Q: The target is a peptidyl-prolyl cis-trans isomerase from Bacteroidota, an enzyme that helps the peptide bonds before prolines switch between cis and trans. Its sequence: MTESGSGLRYMIYEEGNGLTAKKGILATINYSIKVITGDIVYSSRQDGPLTFIVGKGEVISGLEEGILLLNVGDKAKFIIPSHLAYGLVGDGNLIPAKTTLIYDIELLNLKQPN
The binder is a nanobody, numbered here sequentially along its chain. The starting design: QVQLQESGGGLVQAGGSLRLSCAASGNVPSIRIMGWYRQAPGKERELVAGINRVGDAKYADSVKGRFTISRDNAKNTVYLQMNSLKPEDTAVYYCAVNTHPLLISLDVFAYWGQGTQVTVSS

Modelled complex:
Amino acid sequence: MTESGSGLRYMIYEEGNGLTAKKGILATINYSIKVITGDIVYSSRQDGPLTFIVGKGEVISGLEEGILLLNVGDKAKFIIPSHLAYGLVGDGNLIPAKTTLIYDIELLNLKQPN
Amino acid sequence: QVQLQESGGGLVQAGGSLRLSCAASGNVPSIRIMGWYRQAPGKERELVAGINRVGDAKYADSVKGRFTISRDNAKNTVYLQMNSLKPEDTAVYYCAVNTHPLLISLDVFAYWGQGTQVTVSS
């Protein structure tokens, strides 16, 4: 795995051939999220794919950084320390305080916002 | 999906108070972000306040210090306490929620209520 200056660790394990994500664009992703020592806590299989505007703080900062590394069609794993995730308090649900997360991400599509 | 039921709107004199509430129901295990938008006639819908499950809140500058957002996670209910109301606060107030577990922004919403009228007379 590669580690960035923020402490985000990542590996692109399947490469697509599409456009690269950039700030200001709508990205659609499949995902599964687990705590580093546990089972999957959230997945797009249950919640559906997520569409969000890159660079607007709509998702945790680890994913904001990670998505910029991806092309459409990529599948990647991110290990996201808590300071890039839900920090000292968690998400008030299934993610505890001070928890490192594993995001398994497929970038499905990029589209200009209307 | 998600059904939102607002209540607590009405007519009030300037300087008065109202408390809005909105209960969310449907096929979701938990509501991530809850909030309020408002729309006055001829104006764009604007954020009033948003709140996450741990109590972090965001307010529009125009309501800071006068309005307080809160929520009851067990009831999937969000509240807006509106104090020191002004005629400029007259609008339809919409409950809004986001259920997506990855979204953390306090001002991005996916589901909207029908709205409740708030009218502040001078």
């Amino acid at each position: 795995m590669t580690e960035s200056g923020s402490g985000l660790r990542y590996m692109i394990y399947e490469e697509g051939n599409g456009l690269t994500a950039k700030k200001g664009i709508l990205a659609t992703i499949n995902y599964s999220i687990k705590v580093i020592t546990g089972d999957i806590v959230y997945s797009s299989r249950q919640d559906g794919p997520l569409t969000f505007i890159v660079g607007k703080g709509e998702v945790i900062s680890g994913l904001e950084e990670g998505i910029l590394l991806l092309n459409v069609g990529d599948k990647a794993k991110f290990i996201i320390p808590s300071h890039l995730a839900y920090g000292l308090v968690g998400d008030g649900n299934l993610i505890p305080a001070k928890t490192t997360l594993i995001y398994d991400i497929e970038l499905l599509n990029l589209k200009q916002p209307n | 999906q998600v059904q939102l039921q607002e209540s607590g709107g009405g007519l009030v004199q300037a300087g008065g108070s109202l408390r809005l509430s909105c209960a969310a129901s449907g096929n979701v295990p938990s509501i991530r972000i809850m909030g309020w938008y408002r729309q006055a006639p001829g104006k764009e819908r604007e954020l009033v306040a948003g709140i996450n499950r741990v109590g972090d809140a965001k307010y529009a500058d125009s309501v800071k210090g006068r309005f307080t957002i809160s929520r009851d996670n067990a009831k999937n209910t969000v509240y807006l306490q509106m104090n020191s109301l002004k005629p400029e606060d007259t609008a339809v107030y919409y409950c809004a929620v986001n259920t997506h577990p990855l979204l953390i922004s306090l001002d991005v919403f996916a589901y909207w209520g029908q709205g409740t009228q708030v009218t502040v007379s001078s």
How does it sit?

A: Nothing here has been made or assayed; structures and outcomes alike are computed. In the model, CDR3 does most of the work. His100 hydrogen-bonds to target Tyr31, while Leu102 lies against target Tyr31, Ile33 and Leu50. Leu103 covers Leu50 and Glu58, and Ile104 pairs backbone to backbone with Glu58 while its side chain meets Val59, Ile60 and Tyr86. Pro101, Ser105 and Val108 add contacts nearby. At the other edge, CDR1 and CDR2 reach a polar loop: Ser30 bonds to Asn93, Arg32 to Tyr42, and Arg53 to the backbone of Gly92, with Val54 against Val89.

Q: Take R53D + H100Y + L103K first. What does this mutant do?

A: The modelled interface deteriorates greatly. The model finds no dependable placement for any of the three new side chains, so the contacts of Arg53, His100 and Leu103 can't be counted on. One likely factor is Lys103, which brings a charge to a spot where leucine covered target Leu50. The three came together, so none can be blamed alone.

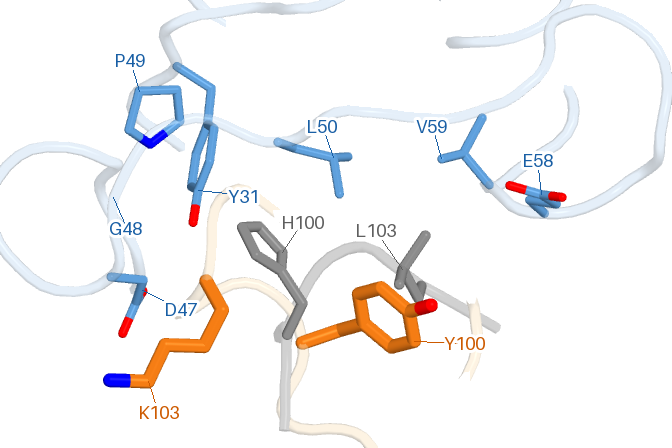
H100Y and L103K laid onto the earlier design's pose, near target Tyr31, Leu50 and Glu58, with old side chains gray, new ones orange and target residues blue. Only one of the repeated predictions is pictured each time, with dashes for its possible hydrogen bonds; the text goes by what most predictions agree on, which may be fewer bonds.

Q: And R53Y + H100L + S105A, again on the starting design?

A: The predicted effect is strongly negative. Once more the pose is too uncertain to trust at the changed positions. Leucine cannot make the side-chain hydrogen bond that His100 gives target Tyr31, which may contribute, but the mutant doesn't separate that from the other two substitutions.

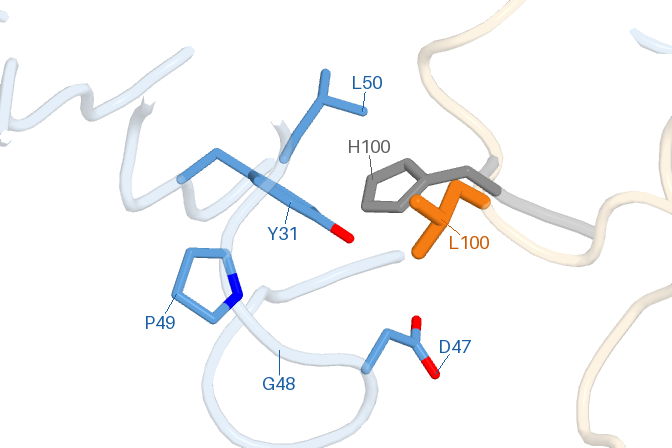
H100L beside target Tyr31, Asp47 and Leu50.

Q: What if only Arg53 changes, as R53Q?

A: The modelled interface improves, and Gln53 joins the working design. The gain isn't obvious from the contacts: Arg53 loses its hydrogen bond to the Gly92 backbone, and Gln53 only grazes target Asp91, Gly92 and Asn93. Meanwhile Arg32 of the binder now rests on Asn93. Perhaps a neutral side chain at 53 leaves Arg32 better placed, but that is a guess.

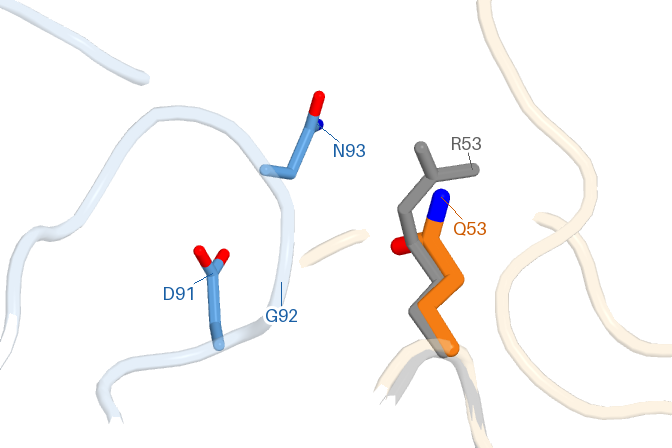
R53Q at the target loop of Asp91, Gly92 and Asn93.

Q: Next is R32N + V54T + L102F, spanning all three CDRs.

A: This mutant fares far worse in the predictions. Yet Phe102 gains contacts, reaching target Val59, Ile60, Leu63 and Tyr103 as well as Leucine's old partners. The visible loss is at 32: arginine had bonded to target Tyr42 and formed a salt bridge with Asp91, whereas Asn32 holds nothing steadily. Asparagine has no charge to offer Asp91, a plausible reason for the drop, though not an isolated one. Thr54 still skims the loop.

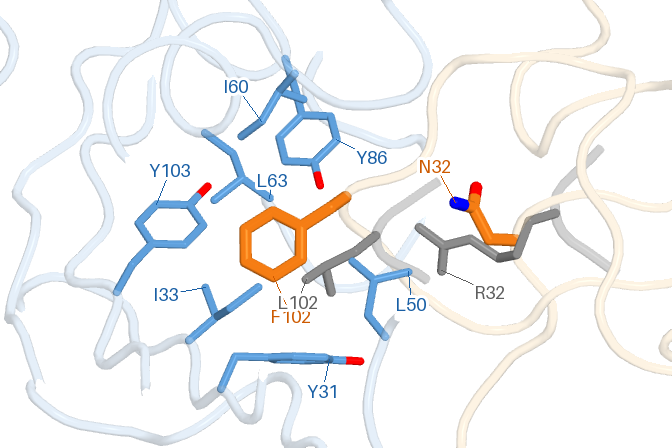
R32N and L102F, with target Tyr31, Ile33, Leu50, Ile60 and Tyr86 among the residues drawn.

Q: Position 54 alone, then: V54A?

A: The predicted effect is negative, plainly but not drastically. Ala54 brushes the same target residues as Val54 did, from Val89 to Gly92, so the contacts don't explain the result. Alanine does offer less hydrophobic surface, which may matter.

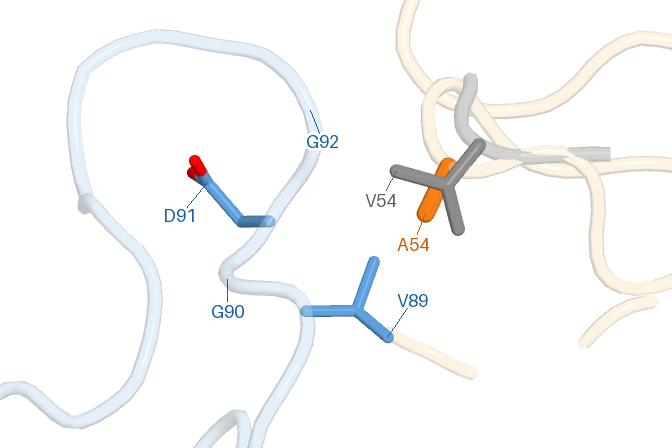
V54A near target Val89, Gly90, Asp91 and Gly92.

Q: How about V54R + L102V + I104R?

A: The interface deteriorates severely in the model, with no reliable position for the three replacements. Ile104 had been packing on target Val59, Ile60 and Tyr86, and a charged arginine is probably a poor match for that largely hydrophobic patch. The shares of V54R and L102V remain unknown.

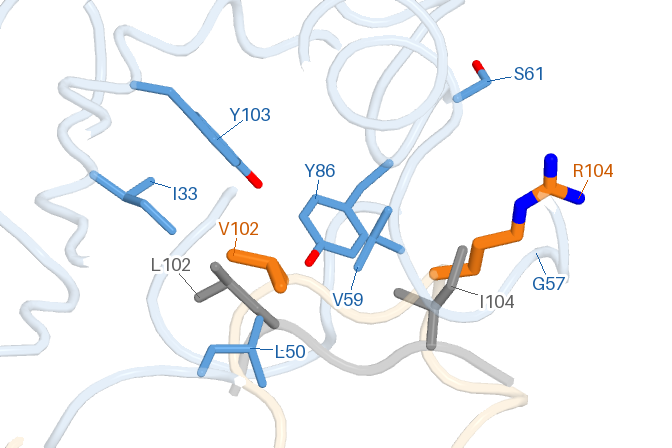
L102V and I104R near target Ile33, Leu50, Val59 and Tyr86.

Q: A gentler substitution at the same place: I104V.

A: The predicted effect is neutral, so the working design keeps Ile104. Val104 retains the backbone pairing with target Glu58 and still packs on Val59 and Tyr86, giving up only Ile60. Both side chains are branched and hydrophobic, which fits with so little changing.

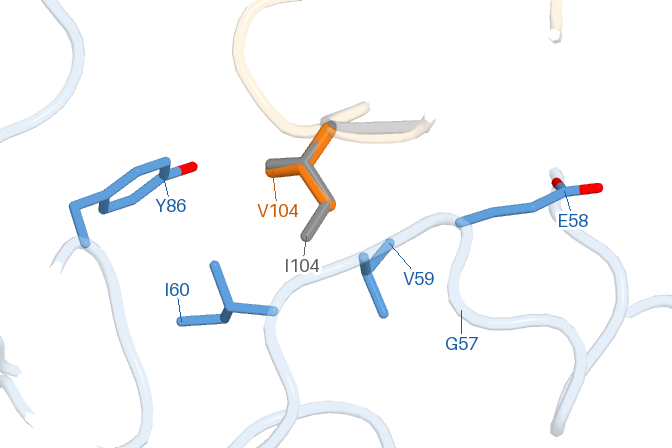
I104V near target Glu58, Val59, Ile60 and Tyr86.

Q: Now H100K + L103G + I104L, three neighbours in CDR3.

A: The predicted effect is negative, and large. None of the new residues is placed with confidence. Gly103 has no side chain with which to cover target Leu50, a likely weakness, but Lys100 and Leu104 changed too.

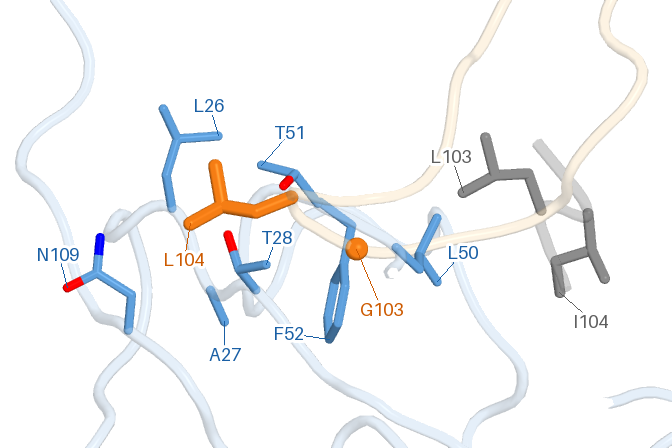
L103G and I104L laid onto the earlier design's pose, with target Leu26, Leu50 and Phe52 among the residues drawn.

Q: What happens with S30N + L102V + I104L?

A: The modelled interface deteriorates heavily, and the binding pose becomes unreliable. Polarity is no guide here, since Val102 and Leu104 are still hydrophobic and Asn30 is still polar. The change in side-chain shape at 102 or 104 may be what hurts; the mutant can't say which.

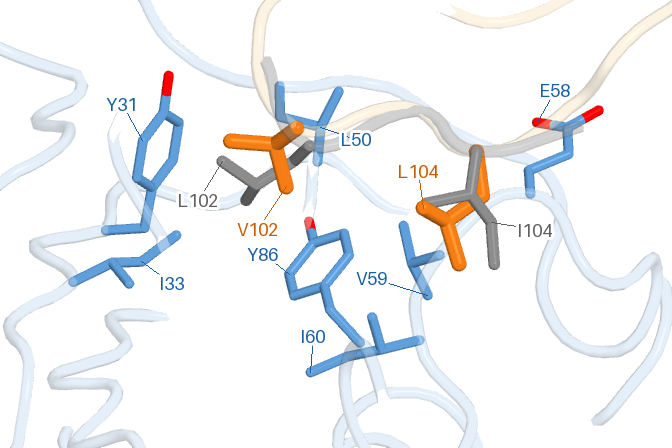
L102V and I104L near target Tyr31, Ile33, Leu50, Val59 and Tyr86.

Q: Leu103 by itself, as L103S?

A: The predicted effect is negative, a clear but moderate step down. Leu103 packed on target Leu50 and Glu58; Ser103 only skims them. Serine is smaller and more polar, so it presumably covers Leu50 poorly. Here a single substitution carries the whole effect.

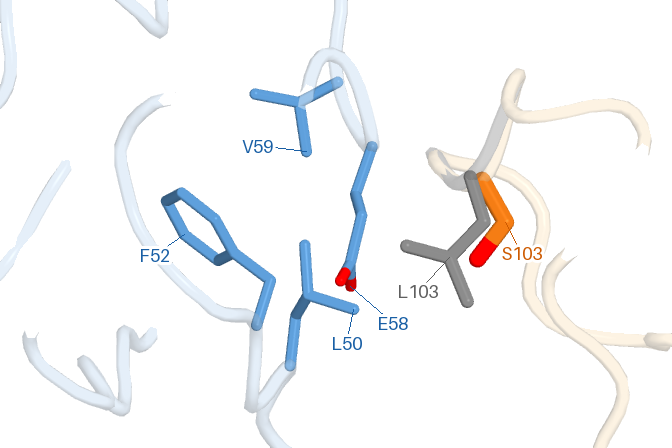
L103S near target Leu50, Phe52 and Glu58.

Q: And R32Y + V54T + S105R?

A: The interface becomes far worse by prediction, despite some new contacts. Tyr32 packs on target Tyr42 and hydrogen-bonds to Asn93, and Arg105 reaches the backbone of Lys56. What disappears is the salt bridge from Arg32 to target Asp91, which a neutral tyrosine cannot replace. That loss is a reasonable suspect, not a proven one.

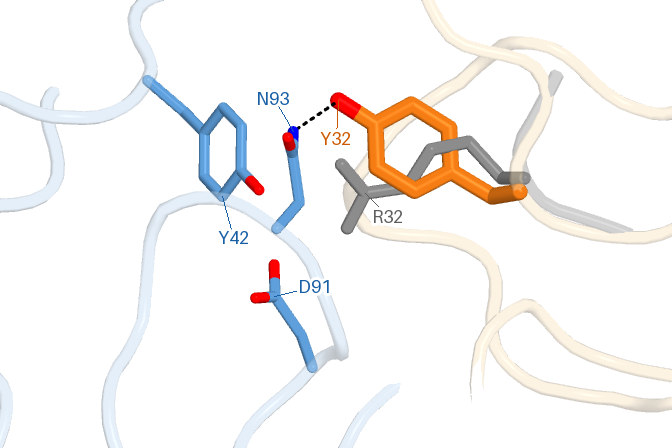
R32Y near target Tyr42, Asp91 and Asn93.

Q: Then G55R + I104V + S105A, with I104V back in new company.

A: The modelled interface improves, and all three substitutions enter the working design. Val104 keeps every contact listed for Ile104, and Ala105 still lies against target Glu58. Arg55, in CDR2, touches nothing steadily. The contacts therefore don't account for the gain, and it can't be assigned to one substitution, although I104V alone was neutral earlier.

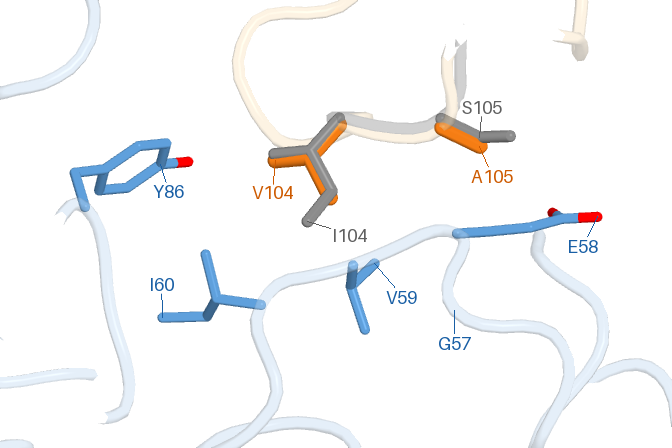
I104V and S105A near target Glu58, Val59, Ile60 and Tyr86.

Q: On that updated design, S30T + V54T + L102D?

A: The predicted effect is strongly negative, and the model loses its grip on the pose. Asp102 would put a negative charge where leucine met target Tyr31, Ile33 and Leu50, a probable cost in so hydrophobic a pocket. Thr30 and Thr54 may also contribute.

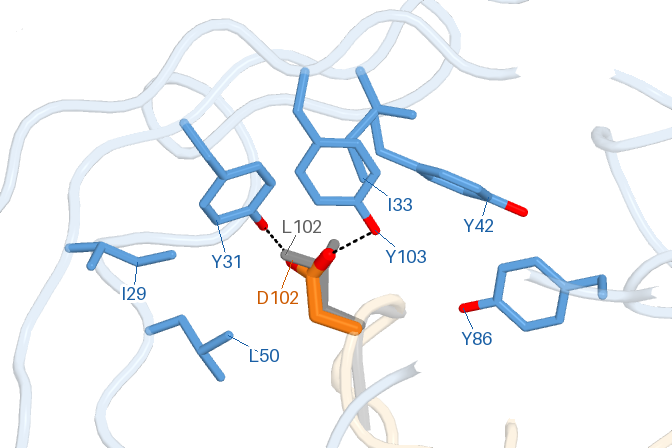
L102D among target Tyr31, Ile33, Leu50 and Tyr86.

Q: What of S30R + L102V + V104F?

A: This mutant deteriorates greatly in the predictions, again without a trustworthy placement. Phe104 is much bulkier than the valine that sat against target Val59, Ile60 and Tyr86, so crowding is possible. Arg30 and Val102 arrived with it, leaving the cause open.

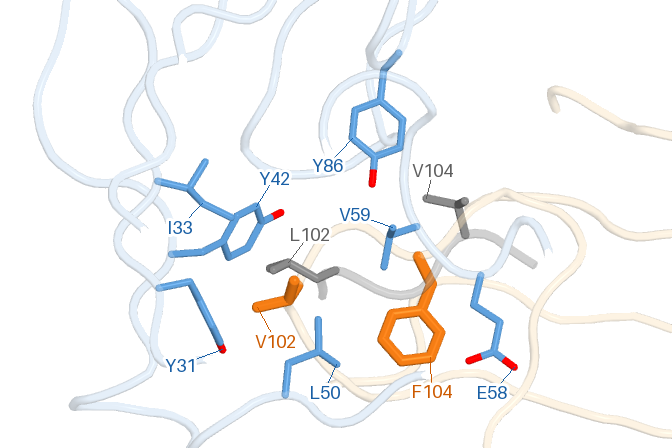
L102V and V104F near target Tyr31, Leu50, Val59 and Tyr86.

Q: S30A + R32N + L102K?

A: The modelled interface collapses: the effect is large and negative, and no new side chain has a dependable position. Ala30 cannot make the side-chain hydrogen bond Ser30 gave target Asn93, Asn32 lacks the charge that paired with Asp91, and Lys102 brings a charge to a hydrophobic site. Any of these could matter.

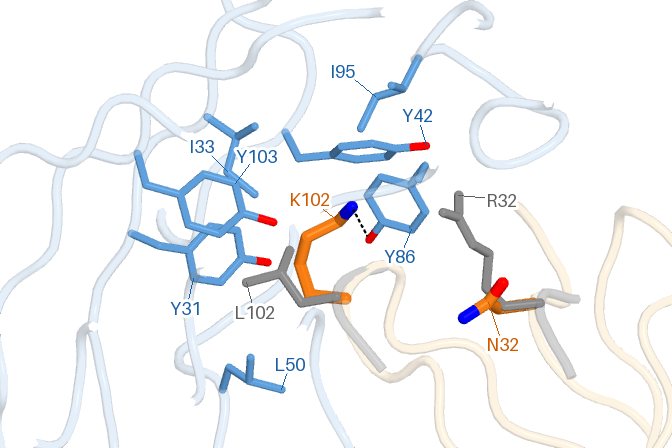
R32N and L102K, with target Tyr31, Ile33, Tyr42 and Leu50 among the residues drawn.

Q: Last, P29R + P101M + L103I.

A: The predicted effect is positive, and the working design takes all three. Arg29, where proline had no steady contact, forms a salt bridge with target Asp47; opposite charges make that a sensible source of gain. Met101 keeps Tyr42 but drops Asp47, and Ile103 keeps Leu50 but drops Glu58. Ala105 now pairs backbone to backbone with Glu58. The credit stays shared.

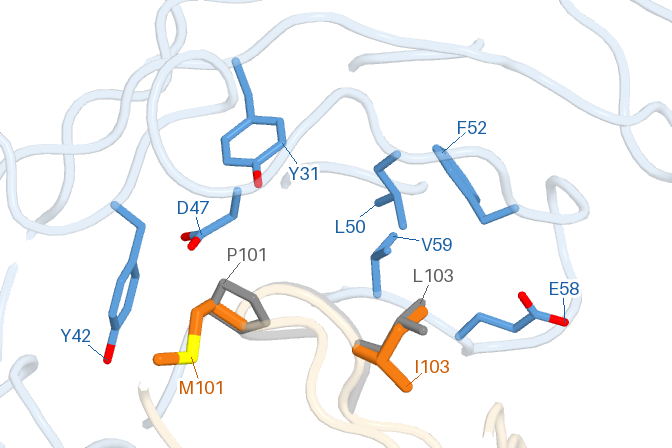
P101M and L103I near target Tyr42, Asp47, Leu50 and Glu58.

Q: Which design stands best overall?

A: This last one, carrying P29R, R53Q, G55R, P101M, L103I, I104V and S105A. Its modelled interface is a large improvement on the starting design, and its pose is confident. The final sequence: QVQLQESGGGLVQAGGSLRLSCAASGNVRSIRIMGWYRQAPGKERELVAGINQVRDAKYADSVKGRFTISRDNAKNTVYLQMNSLKPEDTAVYYCAVNTHMLIVALDVFAYWGQGTQVTVSS

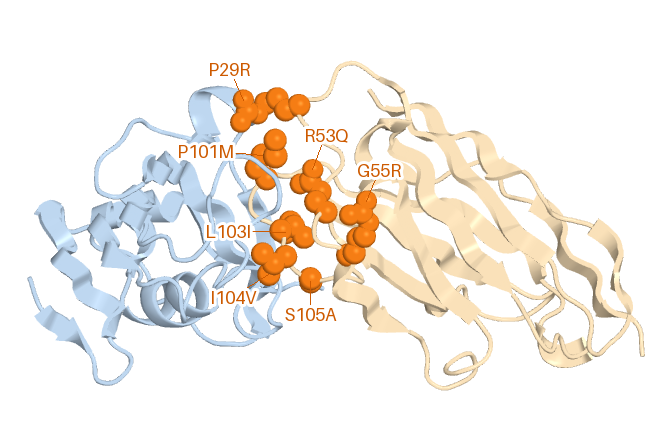
The whole final complex, with the target pale blue, the binder pale orange, and the side chains that differ from the start as orange spheres.

Q: So what does this target want from a binder?

A: The predictions favor a hydrophobic CDR3 core with polar, charged contacts around it. Position 102 faces target Tyr31, Ile33 and Leu50, and leucine is the safe choice: valine, phenylalanine, aspartate and lysine appeared only in mutants that failed, always with other changes. At 103, keep a sizeable hydrophobic side chain over Leu50; serine alone was worse, while isoleucine came with a gain. At 104, valine or isoleucine suits Val59 and Tyr86, and arginine, leucine and phenylalanine are doubtful.

His100 and Arg32 are best kept for Tyr31 and for Tyr42 with Asp91, since every mutant that replaced either did much worse, though never in isolation. The same caution covers Ser30 facing Asn93. At 54, valine beats alanine. At 53, glutamine beats arginine, so a lost hydrogen bond is not always a loss overall. Position 105 tolerates alanine beside Glu58, and arginine at 29 may earn its place through Asp47. Above all, avoid placing charge in the hydrophobic centre, and test substitutions singly when the cause matters.